# Tuning a nanobody against a Sel1 repeat protein

The target is a Sel1 repeat-containing protein from Chromatiales, possibly a single domain of it, and the binder is a nanobody of 118 residues.

Target sequence: MDLTHWADIGEPMAQGELGLMLLQAGQPERAIHWLEQAAKREDPDAMHWLGRCYICGEGVEADESLGLSWITRAAARGHLISQRQVAELGV

Starting nanobody: QVQLVQSGGGLVQAGGSLRLSCAASVRISSRSKMGWYRQAPGKQRELVADIISEVLIDYADSGKGRFTISRDNAKNTVYLQMNRLKPEDTAVYYCHAFIKGRPNGNAWGQGTQVTVSS

Predicted structure:
């Protein structure tokens, strides 16, 4: 399966996966492109990783409130790690 | 310029444990990210774990439930406790830090070999 092909035609899970791969390869500016597309389609993993990028300013100008908003939205979509993090921040 | 000094690693039998350490040469502010990546022969580098704060910690699936990342802010040090090691955990492990607000905010350690034998 060609992950880039599926991301190019707009499959949100593939876009999120490509974004994460680019983060791991040290290319965060390119990763943001794919993570934002997948997050707009409400892919929970992409929402989570995009949120973390905004919190620390990786690949994008830092915006901590926007980043936390993305993580909260990922939690609302069932993202388990985000749910734990939101709960711990709330307590 | 931030330097990351790694320690730990080596050869261990399957089922064993290792603790990796990585100290930054300067104080890294809150919300700067620290983490661990690994690269096995013939594979791309992959995230193992990262930490922004004691709440914002993420683990890759490959080590989930077996690996624990922690951070000592007073020592500017991040740790990776690796338990129940498997031969597939064999890789070079790299420490990473992303320092908020700088154009060249990425810093990488030189890597340490972890070899898990049966």
């Amino acid at each position: 399966m060609d992950l880039t092909h599926w991301a190019d035609i707009g499959e949100p899970m593939a876009q999120g996966e490509l974004g994460l791969m680019l983060l791991q390869a040290g290319q965060p500016e390119r990763a943001i492109h794919w993570l934002e597309q997948a997050a707009k389609r409400e892919d929970p993993d992409a929402m989570h990783w995009l949120g973390r990028c905004y919190i620390c300013g990786e690949g994008v100008e830092a915006d901590e409130s926007l980043g936390l908003s993305w993580i909260t939205r990922a939690a609302a979509r069932g993202h388990l790690i985000s749910q734990r993090q939101v709960a711990e921040l709330g307590v | 310029q931030v330097q990351l000094v790694q320690s730990g690693g080596g050869l261990v039998q399957a089922g064993g444990s290792l603790r990796l350490s990585c100290a930054a040469s300067v104080r890294i502010s809150s919300r700067s990210k620290m983490g661990w990546y690994r690269q096995a022969p013939g594979k791309q580098r992959e995230l193992v774990a990262d930490i922004i704060s004691e709440v914002l910690i993420d683990y890759a699936d490959s080590g989930k439930g077996r690996f624990t990342i922690s951070r000592d802010n007073a020592k500017n040090t991040v740790y990776l406790q690796m338990n129940r090691l498997k031969p597939e955990d064999t890789a070079v492990y790299y420490c990473h830090a992303f320092i908020k607000g700088r154009p060249n905010g990425n810093a990488w350690g030189q890597g340490t070999q972890v070899t898990v034998s049966s």

Every structure and outcome here comes from computer prediction, and none has been tested in the laboratory. Residues are numbered sequentially along each chain, so nanobody positions do not follow a standard antibody scheme.

The starting design lies against a mostly helical surface. In its CDR2, Asp50 and Asp58 form salt bridges with the target's Arg52, while Ile52, Val55 and Leu56 rest on the neighbouring helices. From CDR1, Lys33 pairs with the target's Glu58 and Arg31 with its Glu64. In CDR3, Lys100 also pairs with Glu64, and Phe98 covers the target's Cys56, Gly57 and Glu58. The framework's Tyr37 and Leu47 lean on the target's Gln24.

Each step makes one mutation in the incumbent, the best design so far, and is judged against it.

## Step 1: Asp50Glu

With Asp50Glu in CDR2, the nanobody is predicted to bind far more weakly. Asp50 forms a salt bridge with the target's Arg52, whereas the mutant cannot be placed on the target with confidence. Glutamate keeps the charge but is one carbon longer, which suggests that the acid's reach matters. The starting design remains the incumbent.

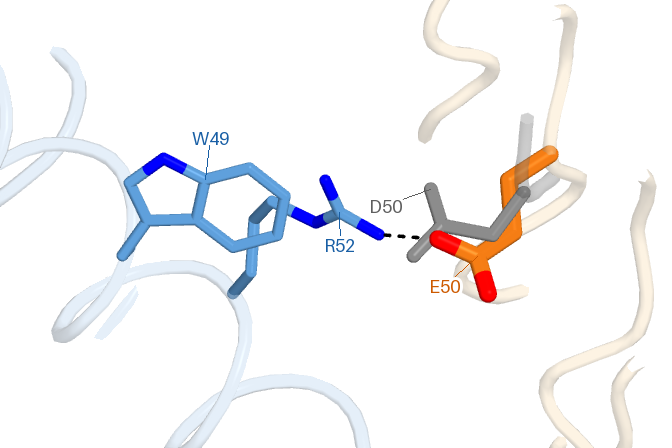
Asp50Glu beside the target's Trp49 and Arg52, with the old side chain in gray, the new one in orange and target residues in blue. The close-ups each come from a single predicted structure, whose polar contacts are dashed; only those that persist from model to model count as bonds in the text.

## Step 2: Lys100Ser

Lys100Ser, in CDR3, ranks higher and becomes the incumbent. Lysine's salt bridge with the target's Glu64 gives way to a hydrogen bond from serine to the backbone of the target's Cys56. The binder's Arg31 also loses its bridge to Glu64, and its Asp58 stops packing on the target's Trp49. Exposed salt bridges often contribute little because water competes for both charges, and a short side chain may simply fit better here.

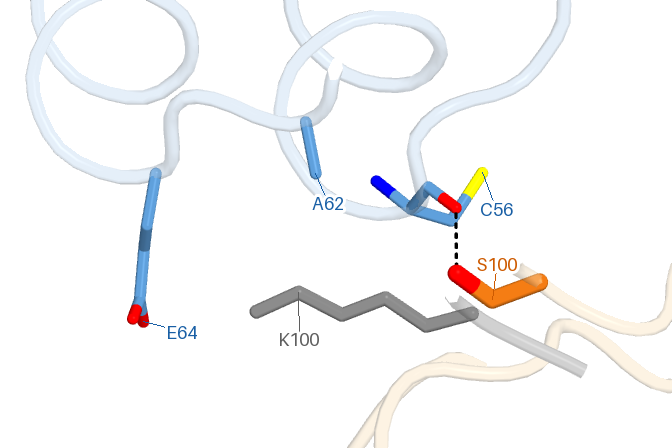
Lys100Ser with the target's Cys56, Ala62 and Glu64.

## Step 3: Asp58Phe

The CDR2 mutation Asp58Phe is expected to give a weaker binder, and it is dropped. Aspartate hydrogen-bonds to the target's His48 and Gln85 and pairs with its Arg52. Phenylalanine rests on the target's Trp49 and Ile81 instead, and the binder's Ile52 loses touch with the target's Ile55. The new hydrophobic contact apparently does not pay for the lost polar network.

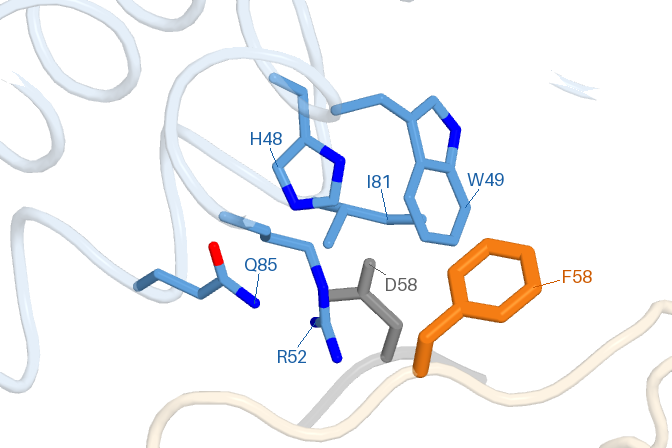
Asp58Phe among the target's His48, Trp49, Arg52, Ile81 and Gln85.

## Step 4: Asp50Leu

Asp50Leu ranks far lower, so the incumbent stays. No reliable binding arrangement emerges for the mutant. Leucine branches much as aspartate does but cannot form its salt bridge, and would probably leave the target's Arg52 facing a greasy group.

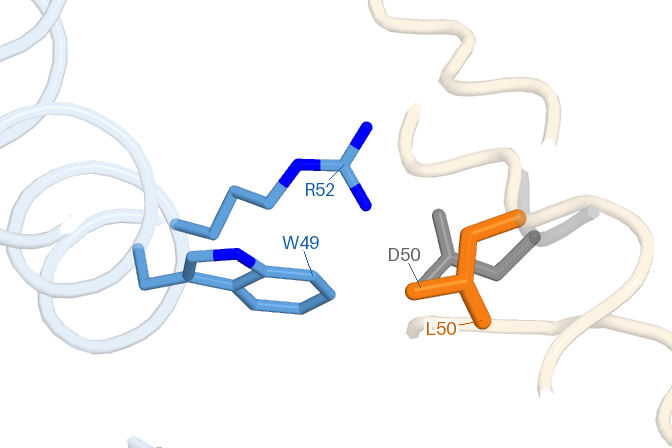
Asp50Leu near the target's Trp49 and Arg52.

## Step 5: Tyr59Val

After Tyr59Val in CDR2, the design is predicted to bind worse, and the mutation is not kept. Both side chains only graze the target's Ile81, so direct contacts do not explain the result. The binder's Ile52 does lose its contact with the target's Ile55, and tyrosine may help hold CDR2 in shape.

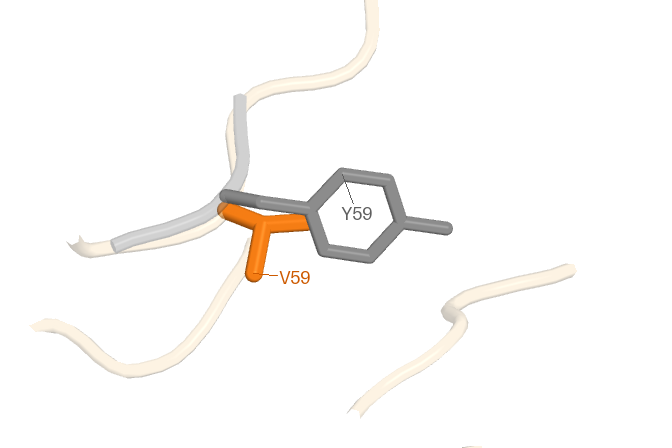
Tyr59Val, with no target residue near enough to be drawn.

## Step 6: Ile52Leu

Ile52Leu, in CDR2, is expected to make a much weaker binder and is set aside. Isoleucine packs against the target's Arg52 and Ile55. Leucine keeps both and adds Cys56, while the binder's Arg31 regains its salt bridge with the target's Glu64. The contacts alone would suggest a gain. One possible explanation is that moving the branch away from the backbone spoils a close fit.

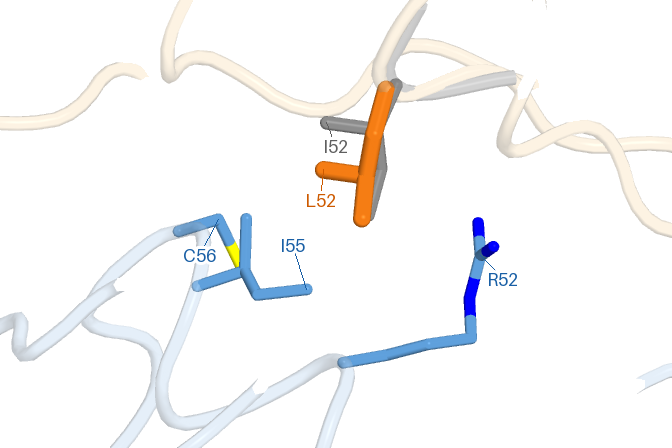
Ile52Leu against the target's Arg52, Ile55 and Cys56.

## Step 7: Ile52Thr

The Ile52Thr mutant ranks far lower and is discarded. Its position on the target is uncertain, so no new contacts can be trusted. Threonine branches at the same carbon as isoleucine but is smaller and polar. Together with leucine, it suggests that packing on the target's Arg52 and Ile55 takes both the right shape and enough hydrophobic bulk.

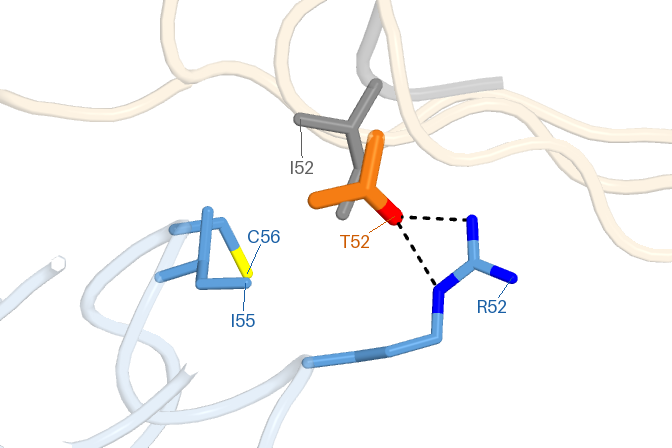
Ile52Thr with the target's Arg52, Ile55 and Cys56.

## Step 8: Ile57Ala

With Ile57Ala in CDR2, the nanobody is predicted to bind more tightly, and this design takes over as incumbent. Both residues hydrogen-bond to the target's Gln85 through their backbone, so the large side chain seems dispensable.

The differences lie elsewhere. The binder's Arg31 now packs on the target's Glu64, its Asp58 returns to Trp49, and its Ile52 trades the target's Ile55 for Cys56. The framework's Tyr37 leaves the target's Gln24. Trimming the side chain may let the nanobody settle more comfortably.

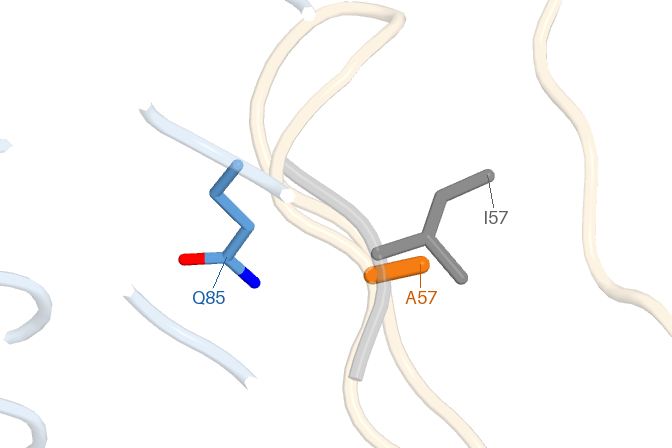
Ile57Ala next to the target's Gln85.

## Step 9: Ala57Pro

Ala57Pro is predicted to bind far worse, and alanine stays. The backbone hydrogen bond to the target's Gln85 survives, but the neighbours suffer: the binder's Val55 comes off the target's Glu88, and its Asp58 no longer hydrogen-bonds to Gln85. Proline's ring restricts the backbone and probably distorts this stretch of CDR2.

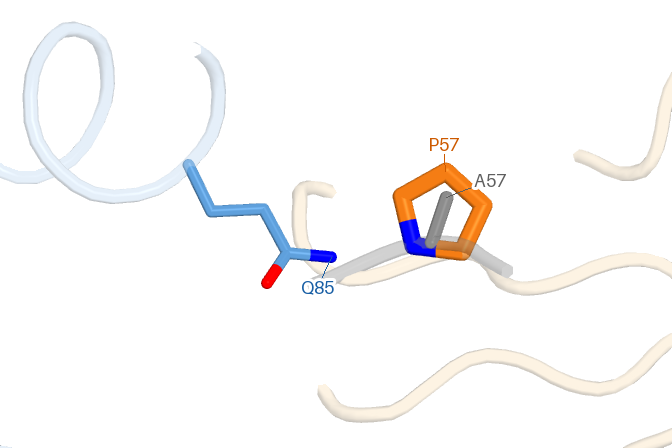
Ala57Pro next to the target's Gln85.

## Step 10: Ile52Trp

Ile52Trp is expected to be a far weaker binder, leaving the incumbent in place. Isoleucine sits against the target's Arg52 and Cys56, while the tryptophan mutant finds no dependable placement. The large ring probably overfills the space. Since an isomer and a smaller residue also rank far lower, the site appears closely matched to isoleucine.

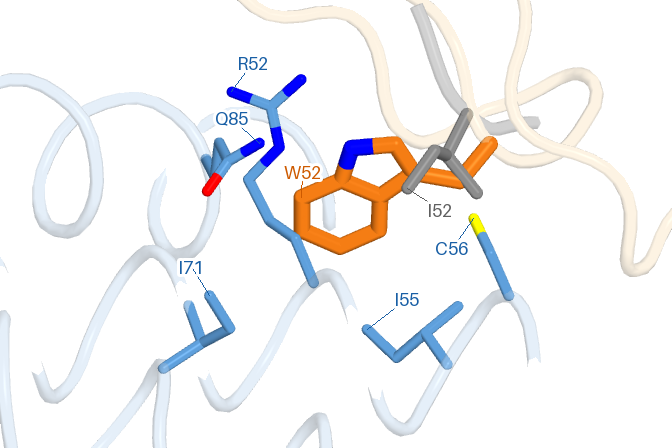
Ile52Trp amid the target's Arg52, Ile55, Cys56, Ile71 and Gln85.

## Step 11: Lys33Tyr

Lys33Tyr, in CDR1, ranks much lower and is not carried forward. The salt bridge with the target's Glu58 disappears, and the nanobody docks differently. Tyrosine now lies on the target's Ser69, Thr72 and Arg73, with a backbone hydrogen bond to Ser69. Lysine may help fix the original orientation, although lost charge and added bulk cannot be separated here.

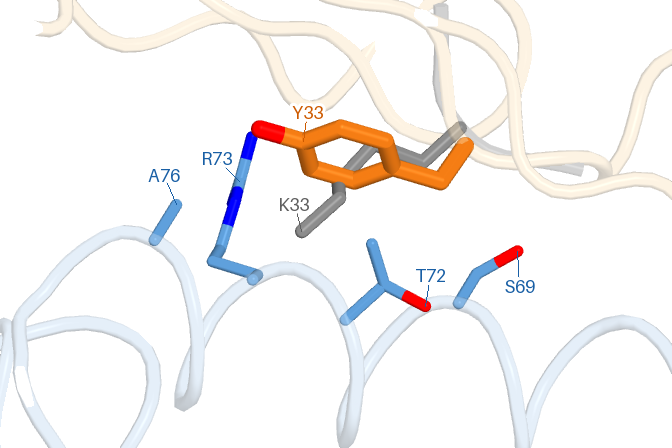
Lys33Tyr with the target's Ser69, Thr72, Arg73 and Ala76, the old binder overlaid on the new pose.

## Step 12: Ser100Gly

Ser100Gly ranks about level with the incumbent, so serine is retained. Serine hydrogen-bonds to the backbone of the target's Cys56 and packs on Gly57, while glycine only brushes them. This refines the lesson of step 2: that gain probably owes more to removing the long, charged lysine than to serine's hydrogen bond.

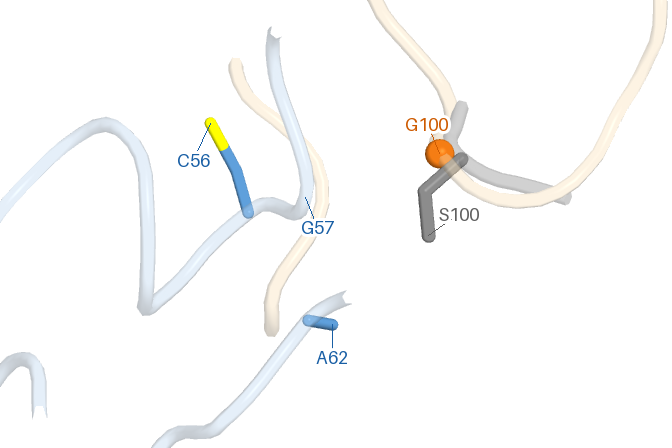
Ser100Gly by the target's Cys56, Gly57 and Ala62.

## Step 13: Leu56Ile

Leu56Ile, in CDR2, is expected to be a stronger binder and becomes the incumbent. Leucine packs on the target's Gln85 and makes a backbone hydrogen bond to its Arg52. Isoleucine gives up that bond but packs against Arg52 and Ile71 as well as Gln85, and the binder's Ile52 regains the target's Ile55. With size and hydrophobicity unchanged, the likely cause is a shape that nestles better between the helices.

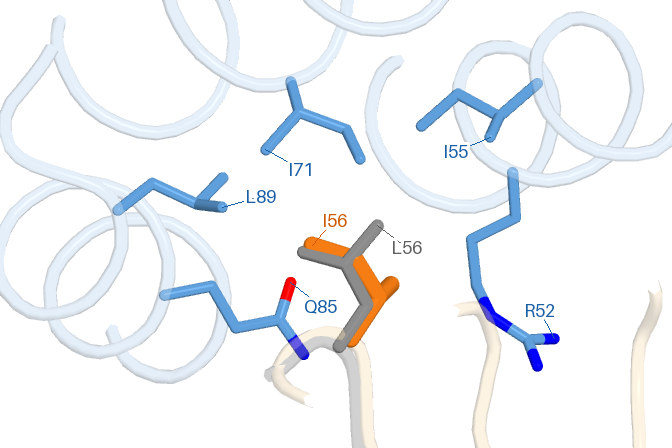
Leu56Ile among the target's Arg52, Ile55, Ile71, Gln85 and Leu89.

## Step 14: Asn106Tyr

With Asn106Tyr in CDR3, the nanobody is predicted to bind about as well as before, and asparagine stays. Asparagine has no lasting contact with the target, whereas tyrosine reaches its Gly26, Pro28 and Glu58 and hydrogen-bonds to the last. Meanwhile the binder's Lys33, Ile52 and Ser100 lose their packing on the target's Cys56, Ile55 and Gly57, respectively. Gains at the rim seem to be cancelled by losses nearer the centre.

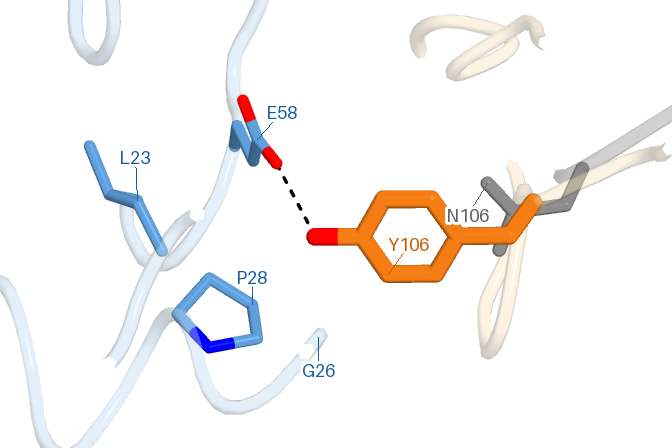
Asn106Tyr with the target's Leu23, Gly26, Pro28 and Glu58.

## Step 15: Asp50Ser

Asp50Ser is predicted to bind much more weakly and is rejected. Serine still meets the target's Arg52, but through a hydrogen bond in place of a salt bridge. The binder's Ile56 picks up the target's Leu89, while its Ile52 loses Ile55. Read alongside glutamate and leucine, this suggests that the position needs both a negative charge and aspartate's short reach.

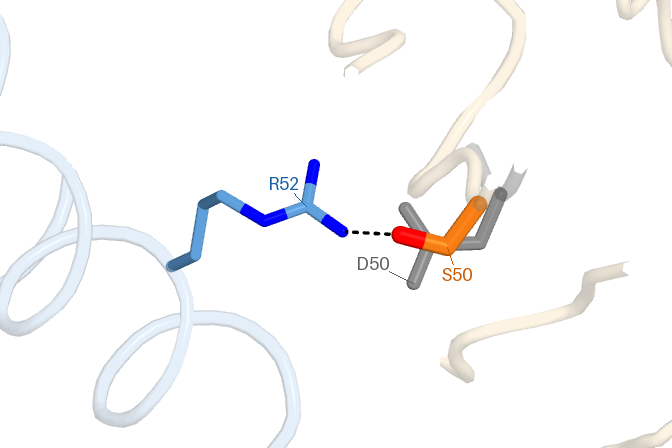
Asp50Ser facing the target's Arg52.

## Step 16: Phe98Val

Phe98Val, in CDR3, ranks far below the incumbent and is not adopted. The phenyl ring covers the target's Cys56, Gly57 and Glu58, of which valine reaches only Glu58. The binder's Ile52, Ile56 and Ser100 also lose the target's Ile55, Ile71 and Gly57, respectively, although Leu47 gains Gln24 and Ile56 gains Leu89. Glycine leaves the backbone exposed, and a broad, flat ring probably covers it as valine cannot.

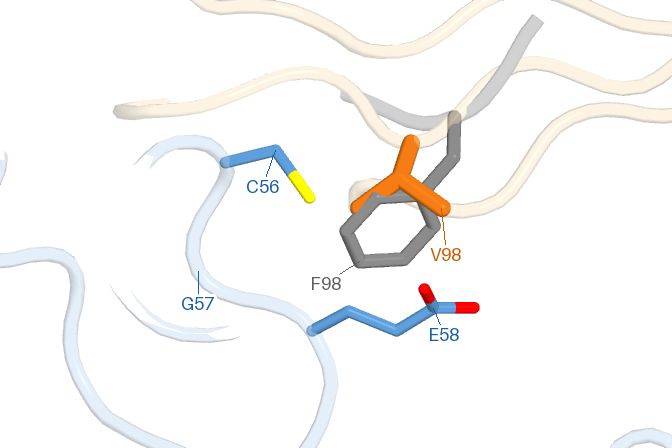
Phe98Val over the target's Cys56, Gly57 and Glu58.

## The final design and what the target wants

The best design is the one from step 13, carrying Lys100Ser, Ile57Ala and Leu56Ile. It ranks far higher than the start, and its interface is predicted with confidence.

Final nanobody: QVQLVQSGGGLVQAGGSLRLSCAASVRISSRSKMGWYRQAPGKQRELVADIISEVIADYADSGKGRFTISRDNAKNTVYLQMNRLKPEDTAVYYCHAFISGRPNGNAWGQGTQVTVSS

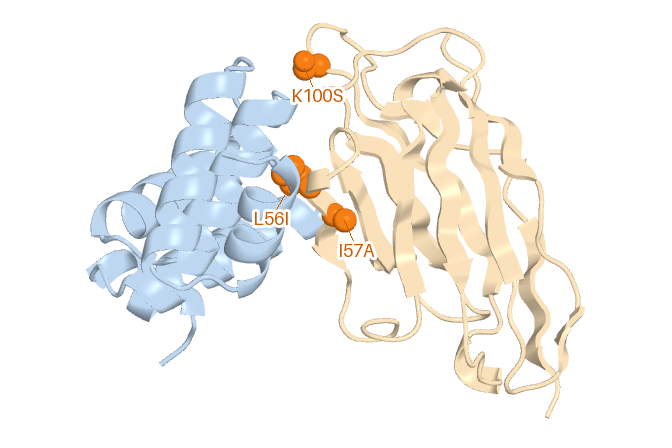
The final complex, with the target in pale blue, the binder in pale orange and the side chains that differ from the start as orange spheres.

The predictions favor a binder built around the target's Arg52, with aspartates at binder positions 50 and 58 to meet its charge. Isoleucines at 52 and 56 are favored for packing beside it, the former reaching the target's Ile55 and Cys56 and the latter its Ile71 and Gln85. The binder's Val55 extends this patch to the target's Glu88 and Leu89, though it was never varied.

At the target's Gly57–Glu58 loop, the predictions favor Lys33 for its charge pairing and Phe98 for its flat cover. They prefer small residues at two other binder positions, alanine at 57 and serine or glycine at 100, and favor tyrosine over valine at 59 despite its slight contact.

They argue against lengthening or neutralizing Asp50, reshaping Ile52, placing proline at 57, shrinking Phe98, or trading the charges at 33 and 58 for aromatic rings. Extra contacts alone do not raise a design's rank here, and the predictions favor close fit around Arg52 over a larger footprint.